# A Greasy Patch Ringed by Charge: Nanobody Recognition of an mRNA Interferase

The target is an mRNA interferase from *Curtobacterium* sp. Leaf261, an RNA-cutting enzyme. The site poses a mixed chemical problem: a hydrophobic patch lies close to acidic side chains and exposed backbone. A binder must cover the first while satisfying the second. The structures here are models, and the outcomes rest on predicted interface scores, not on measured affinities.

Target sequence: MVIRRGDVHWARLTQTDGLVKRRPVLVVQADRFNRSRIGSVLVVPLTSNTAAGEYPGNVFVPSSVSGLARDSVVTTPEVRSLQRHEVDERIAELPLSLVRDVDRGLRLVLGL

Starting nanobody: EVQLVESGGGLVQAGGSLRLSCVASGIARLSLVMAWYRQPPGNERDWVATIWREHTFYADSVKGRFTVSRDNAKNTLYLQMNSLEPEDTATYYCWDYKRKIWGQGTLVTVSS

Predicted complex (target, then binder):
């Protein structure tokens, strides 16, 4: 399976209660690392809580763009490191304009 | 009390144009994510267009014909509707994603 920065995938995420849930994530790891032998992938989850689109650095993604059933928000503070085998099928590729907003949001929340 | 009030609906011939307005009162500014929906007679509400910051998104059925925009100084969301078709006949509603409130609606009737 090819993993590229800016693609939305299903992924298996461990929640705070210890349960594993299948959630949509955006790949934010640079493609140089995605093409390497590194076993991990940096991702940001999407939430259907659309009010989160008001938070600085977050990015609203309508269902028509994400291919998900509901509108969602990329929650840039919630960067996660997953194992490659925890990343499942690709759902969609985000438009470059939204990827650029994610880039700005990551710089903001990471203090870069 | 926060209210959304749509206006600009009316009767128009097929191929014509209308501009809808949604004025928000009781708030200092519009939410970053605002949308237009429509409810054809006897049917459920269908998504039409969403605006988040400077990004706009459209249902396939209206893409290229409708334009969503806003004027934050006037707390007003707009929908420019061109090349109207009888299938566009509906009550049009604005939606505030953050506050989860609907406007009262404005009726658009497109005659053949």
């Amino acid at each position: 399976m090819v993993i590229r920065r800016g693609d939305v995938h299903w992924a298996r995420l461990t929640q705070t209660d210890g349960l594993v849930k299948r959630r949509p994530v955006l790949v934010v790891q640079a493609d140089r690392f995605n093409r390497s032998r590194i076993g991990s992938v940096l991702v940001v989850p999407l939430t259907s809580n659309t009010a989160a689109g008001e938070y600085p650095g977050n990015v609203f993604v309508p269902s028509s763009v994400s291919g998900l059933a509901r509108d969602s928000v990329v929650t840039t503070p919630e960067v996660r490191s997953l194992q490659r085998h925890e990343v499942d099928e690709r759902i969609a590729e985000l438009p470059l304009s939204l990827v650029r907003d994610v880039d700005r949001g990551l710089r903001l929340v990471l203090g870069l | 009390e926060v209210q959304l009030v749509e206006s600009g609906g009316g009767l128009v011939q097929a191929g014509g144009s209308l501009r809808l307005s949604c004025v928000a009162s009781g708030i200092a500014r519009l939410s970053l994510v605002m949308a237009w929906y429509r409810q054809p007679p006897g049917n459920e509400r269908d998504w039409v267009a969403t605006i988040w910051r400077e990004h706009t998104f459209y249902a396939d059925s209206v893409k290229g014909r409708f334009t969503v925009s806003r004027d934050n100084a006037k707390n007003t969301l707009y929908l420019q509707m061109n090349s109207l078709e009888p299938e566009d006949t509906a009550t049009y509603y604005c939606w505030d994603y953050k506050r989860k409130i609907w406007g009262q609606g404005t009726l658009v009737t497109v005659s053949s």

Numbering runs sequentially along each chain, so it may differ from standard antibody schemes.

On the target, F60, P62, V65 and L98 supply much of the greasy surface, while E54, D71 and D101 supply negative charge. In the starting model, the binder's F57 covers P62, V65 and L98, and its W52 lies against V59, F60 and D101. Its L32 and K98 meet the target's E54, its H55 hydrogen-bonds to D101, and its Y97 reaches T50, F60 and D71. This starting nanobody is the first reference. Each design changes the current reference, which is replaced only by a design that ranks higher.

## 1. S31D

This change puts an acid in CDR1. Predicted affinity decreases. In the reference, S31 makes only marginal contact with the target's E54; D31 sits near that same residue with the same negative charge. Repulsion probably outweighs the backbone hydrogen bond that the binder's V33 gains to E54. The reference stays as it was.

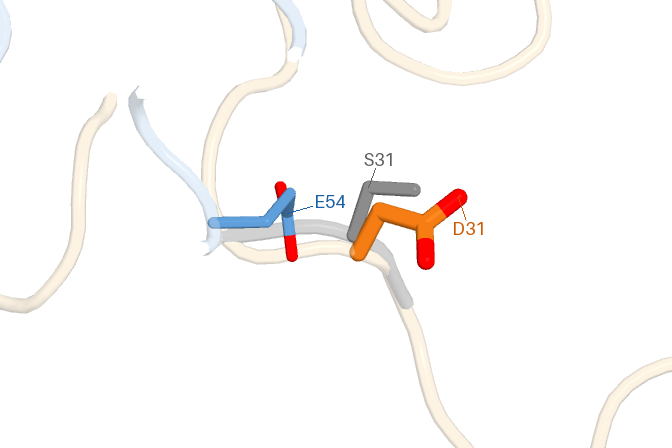
S31D beside the target's E54, with the old side chain in gray, the new one in orange and the target's residue in blue. Throughout, dashed lines are the polar contacts of just the one model drawn; the description keeps to bonds found in a majority of the models.

## 2. F57V/Y97F

One change trims an aromatic residue in CDR2; the other removes a hydroxyl in CDR3. The design is far inferior by the score, and the reference is kept. F57 had covered the target's P62, V65 and L98, while Y97 had touched T50 and F60 and hydrogen-bonded to D71. The variant's pose is too uncertain to read new contacts. Valine may be too small to replace the ring at 57, but the pair does not show which change matters more.

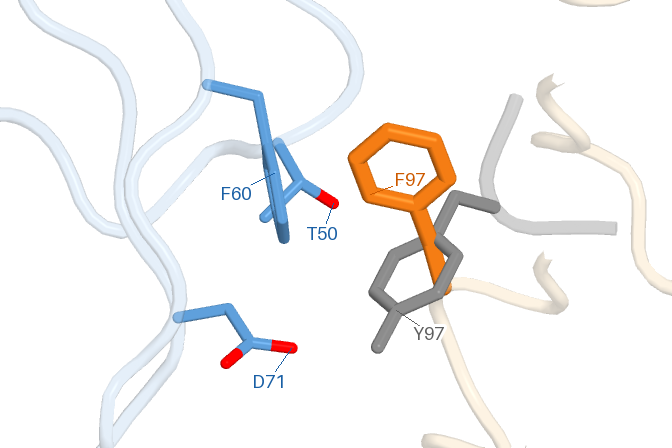
Y97F near the target's T50, F60 and D71.

## 3. Y97H

Here the CDR3 tyrosine becomes histidine, with no other change. The design ranks higher, and Y97H is carried forward. Y97 had contacted the target's T50, F60 and D71, with a hydrogen bond to D71. H97 instead contacts T50 alone and hydrogen-bonds to it. Histidine is smaller and more polar, which may suit this spot, though a shorter list of contacts does not itself explain the gain.

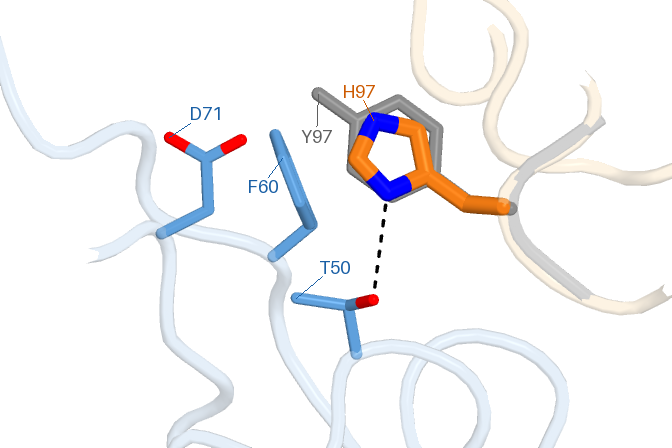
Y97H near the target's T50, F60 and D71.

## 4. S31G/L32N

Two neighbors in CDR1 change: one loses its side chain, the other swaps a greasy side chain for an amide. The pair is predicted to boost binding strongly, and both changes join the reference. G31 remains at the edge of the target's E54, as S31 was. N32 keeps L32's backbone hydrogen bond to E54 and its packing there, and its side chain adds a hydrogen bond to the backbone of the target's G53. Elsewhere, the binder's R53 gains a salt bridge with D101 and K100 a hydrogen bond to N49, while W52 loses its hydrogen bond to G53. The added polar contacts plausibly help, but the credit cannot be divided between the two changes.

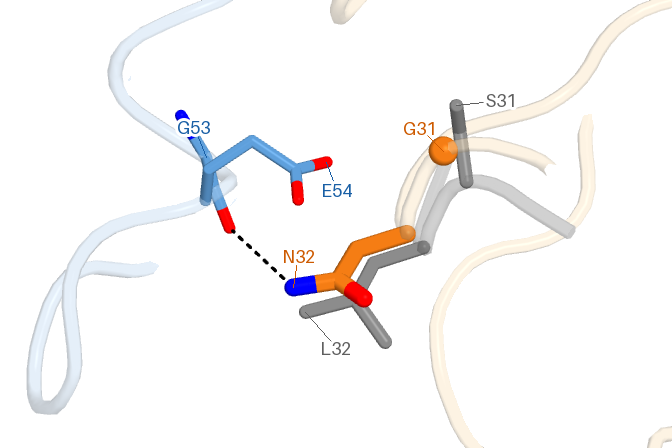
S31G and L32N near the target's G53 and E54.

## 5. V33T/H97F

This design makes a CDR1 valine polar and a CDR3 histidine hydrophobic. It is predicted to impair binding severely, so the reference stands. V33 had packed against the target's F60, and H97 had hydrogen-bonded to T50. The model does not place the variant reliably. Phenylalanine's side chain cannot form a hydrogen bond like histidine's, a possible part of the loss, but V33T may contribute as well.

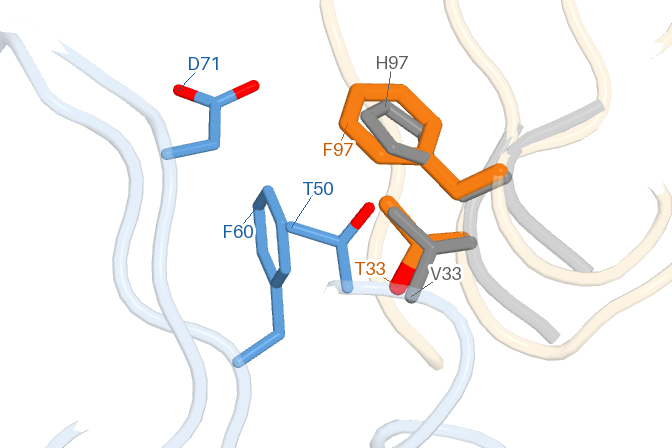
V33T and H97F, laid onto the earlier design's pose, near the target's T50, F60 and D71.

## 6. G31S/R53K

Serine returns in CDR1, and one positive residue replaces another in CDR2. Predicted affinity decreases sharply; neither change is kept. S31 stays at the fringe of the target's E54, much like G31. R53 had formed a salt bridge with D101, whereas K53 finds no steady partner, and the binder's K100 loses its hydrogen bond to N49. New packing by H55 on D101 and by F57 on L98 does not make up for this. The lost salt bridge is a likely factor, though the serine is not ruled out.

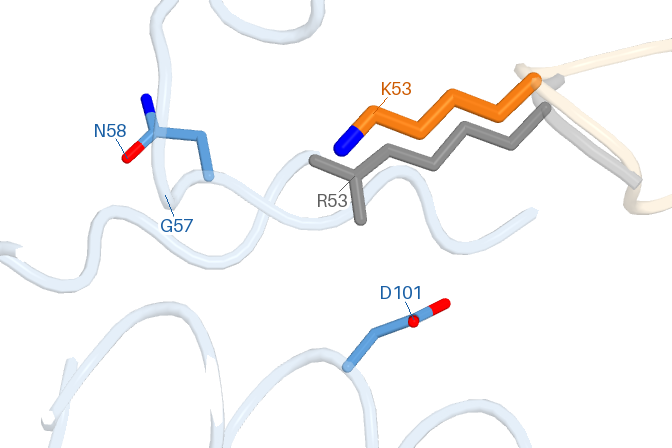
R53K near the target's G57, N58 and D101.

## 7. N32Q/R53S

N32 gains a longer side chain with the same amide, and R53 becomes small and neutral. The design ranks far lower, leaving the reference unchanged. N32 had bonded to the backbone of the target's G53 and packed on E54; R53 had paired with D101. No dependable pose shows what replaces these contacts. Serine has no charge with which to pair with D101, a probable cost, but the effect of the longer amide remains unseparated.

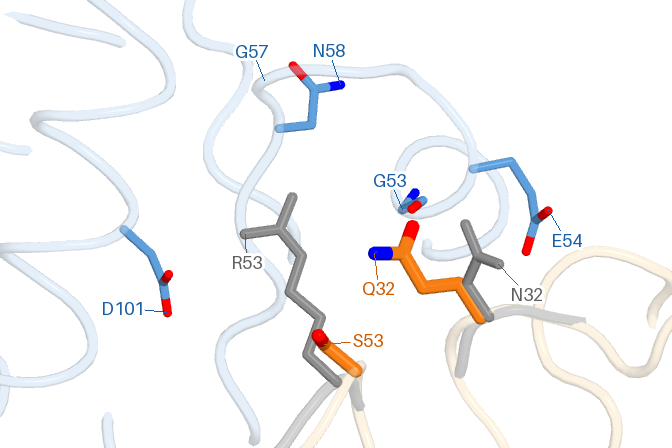
N32Q and R53S, laid onto the earlier design's pose, near the target's G53, E54, G57, N58 and D101.

## 8. V33I/W52Y

Valine is enlarged in CDR1, and tryptophan gives way to tyrosine in CDR2. By the score, this design is inferior by a wide margin, and it is set aside. I33 still packs on the target's F60. Y52 keeps V59 and F60 and hydrogen-bonds to the backbone of N58 and F60, but gives up W52's contact with D101. Meanwhile, N32 loses its side-chain bond to G53 and its packing on E54. Tyrosine's smaller surface may contribute, yet the two changes are confounded.

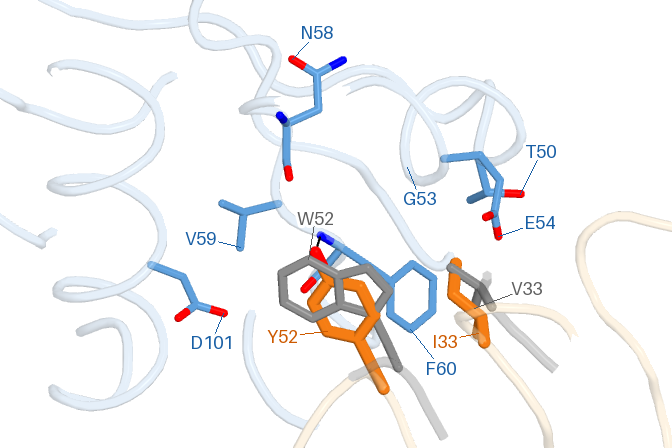
V33I and W52Y near the target's T50, G53, E54, N58, V59, F60 and D101.

## 9. N32D/K98Y

An amide becomes an acid in CDR1, and a positive residue becomes aromatic in CDR3. Together they are predicted to diminish binding greatly, so the reference persists. Both N32 and K98 had packed on the target's E54. The variant's contacts cannot be trusted, but the charge change is unfavorable on paper: the design adds a negative group and removes a positive one near an acid. Which change costs more is unknown.

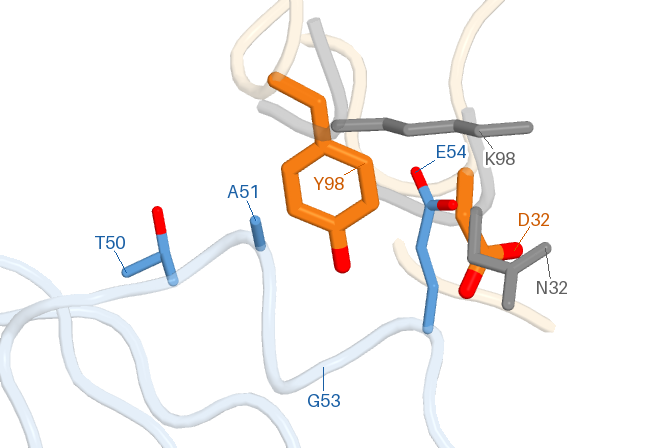
N32D and K98Y near the target's T50, A51, G53 and E54.

## 10. G31A/F57L

G31 gains a methyl group, and F57 exchanges its ring for a branched aliphatic chain. Predicted affinity drops heavily, and the reference does not change. G31 had been only a marginal neighbor of the target's E54, while F57 had packed on F60, P62 and V65. With the modeled pose unresolved, the loss of the aromatic ring is a reasonable suspect, not an established cause.

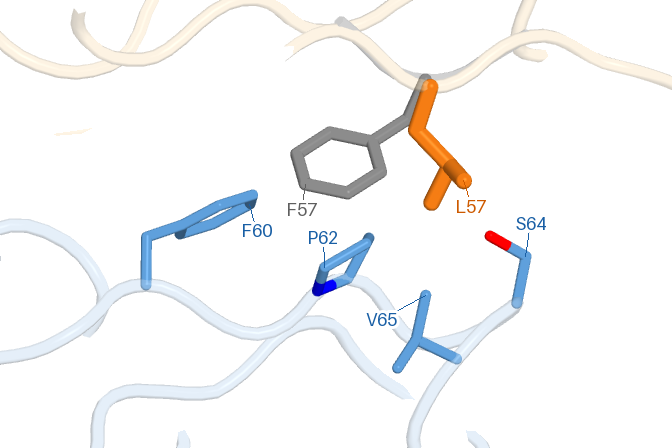
F57L, laid onto the earlier design's pose, near the target's F60, P62, S64 and V65.

## 11. G31S/W52Y

CDR1 regains serine while CDR2 trades tryptophan for tyrosine. The result is a far lower rank, and the reference holds. S31 still only grazes the target's E54. Y52 gains a hydrogen bond to the backbone of N58 but loses W52's contact with D101. The binder's F57 also loses F60, and K100 loses N49. The new hydrogen bond apparently does not compensate, although the serine's share is unclear.

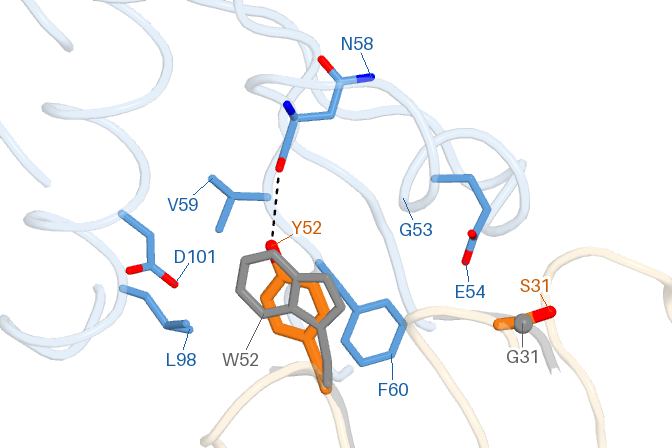
G31S and W52Y near the target's G53, E54, N58, V59, F60, L98 and D101.

## 12. V33I

This single change in CDR1 adds one methylene group. It is predicted to impair binding greatly, and V33 remains in the reference. I33 keeps the packing on the target's F60 and even adds contact with G53 and a backbone hydrogen bond to E54. Yet N32 loses its bond to G53, R53 its salt bridge with D101, and K100 its bond to N49. The extra bulk probably disturbs the polar contacts around it.

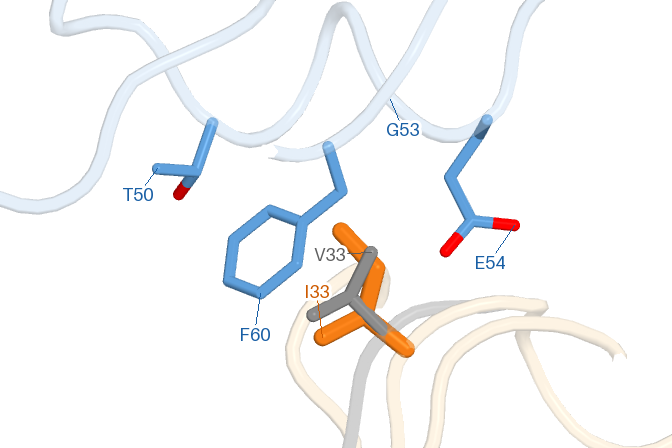
V33I near the target's T50, G53, E54 and F60.

## 13. R53K/F57Y

Both changes are in CDR2: one positive residue for another, and a hydroxyl added to an aromatic ring. The design is predicted to improve binding, and both changes enter the reference. K53 preserves R53's salt bridge with the target's D101. Y57 still packs on F60 and P62, but no longer on V65. The pair conserves charge and aromaticity, which fits a tolerated exchange, but the contacts do not explain why it ranks higher.

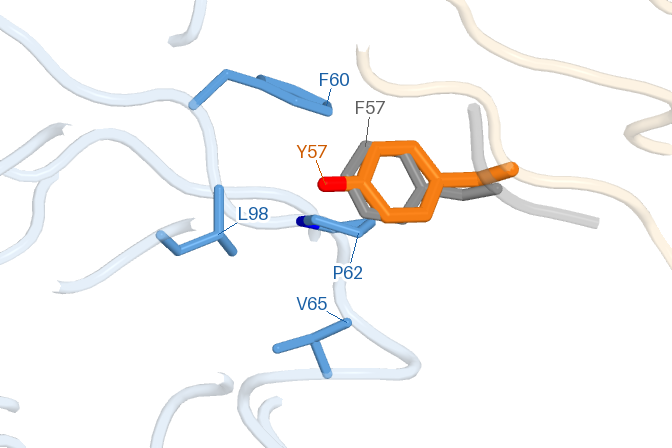
F57Y near the target's F60, P62, V65 and L98.

## 14. W52V/E54Y

A large aromatic residue becomes small, and a neighboring acid becomes aromatic. Predicted affinity falls far below that of the reference, which is retained. W52 had packed on the target's V59, F60 and D101; the binder's E54 had sat near D101, like charge facing like. The variant has no trustworthy pose. Valine's much smaller surface could explain a loss, and any relief from removing the acid cannot be seen separately.

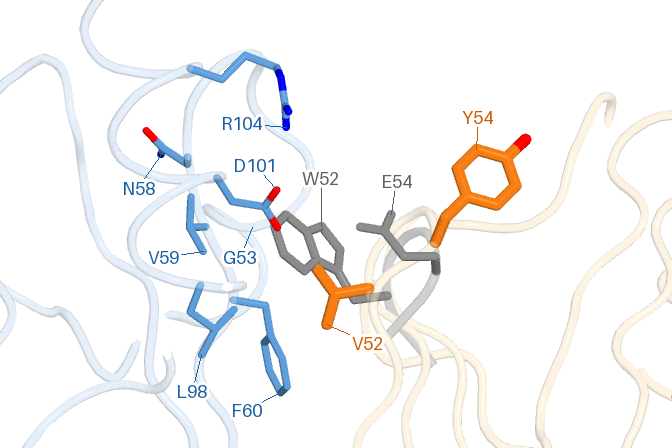
W52V and E54Y near the target's G53, N58, V59, F60, L98, D101 and R104.

## 15. H97Y

This change restores the starting tyrosine in CDR3, now amid the other accepted changes. The design is inferior by the score, so H97 stays. Y97 regains contact with the target's F60 and D71, including the hydrogen bond to D71, but gives up H97's hydrogen bond to T50. The larger contact set again ranks lower, and the contacts alone do not say why.

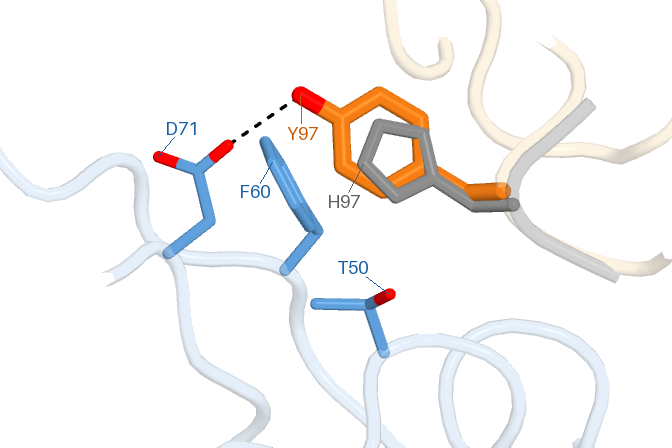
H97Y near the target's T50, F60 and D71.

## 16. G31A/K53Y

Alanine replaces glycine in CDR1, and tyrosine replaces lysine in CDR2. Binding is predicted to weaken greatly, and the reference is unchanged. K53 had held a salt bridge with the target's D101, while G31 had barely met E54. The new arrangement is not modeled with confidence. Tyrosine lacks the positive charge that pairs with D101, a likely reason, though G31A may add to the loss.

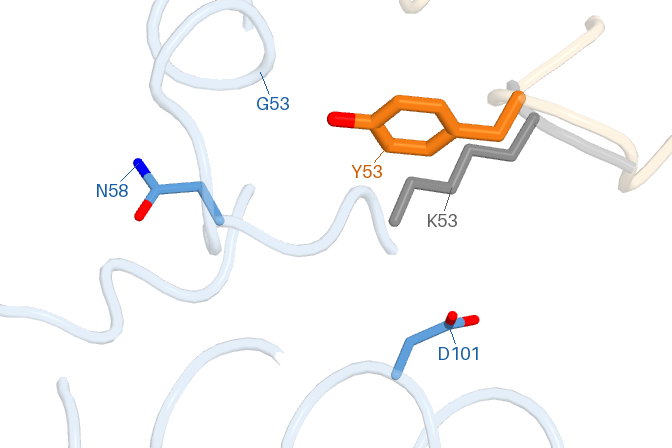
K53Y, laid onto the earlier design's pose, near the target's G53, N58 and D101.

## The final design

The best design carries S31G, L32N, R53K, F57Y and Y97H, and ranks far above the starting nanobody by prediction.

Final nanobody: EVQLVESGGGLVQAGGSLRLSCVASGIARLGNVMAWYRQPPGNERDWVATIWKEHTYYADSVKGRFTVSRDNAKNTLYLQMNSLEPEDTATYYCWDHKRKIWGQGTLVTVSS

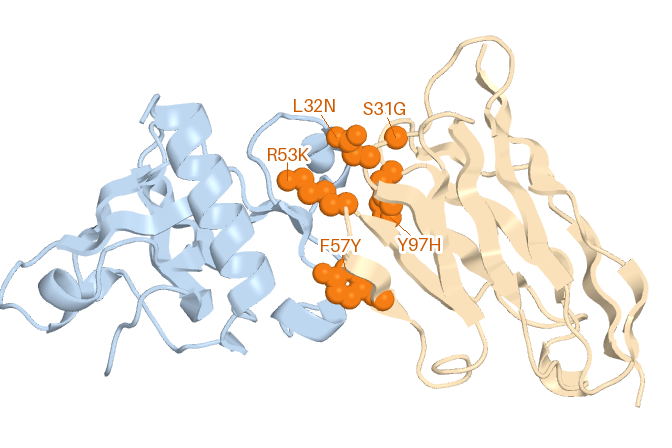
The whole final complex, with the target in pale blue, the binder in pale orange and the side chains that differ from the start as orange spheres.

## What this target wants from a binder

The predictions favor an aromatic core with polar contacts around it. At position 52, they favor tryptophan against the target's V59, F60 and D101; tyrosine and valine appear only in designs that rank far lower, always with a second change. Position 57 suits an aromatic ring, phenylalanine or tyrosine, over F60 and P62; valine and leucine fare badly, again in pairs. Position 33 wants valine against F60, since isoleucine alone causes a large predicted loss.

Around this core, position 53 favors a positive side chain that reaches D101. Lysine is acceptable in one pairing but not in another, so charge alone is not enough. Position 32 appears to suit asparagine, which bonds to G53's backbone and packs on E54, although it arrived with S31G. At position 97, histidine ranks above tyrosine in two separate single-change comparisons, the clearest preference here.

Avoid adding an acid near the target's E54: S31D alone lowers the rank, and N32D does poorly alongside K98Y. Glycine at 31 is a sensible default, but serine and alanine were never tested there alone against it. Finally, do not simply count contacts: at position 97, the residue with fewer is the one the predictions favor.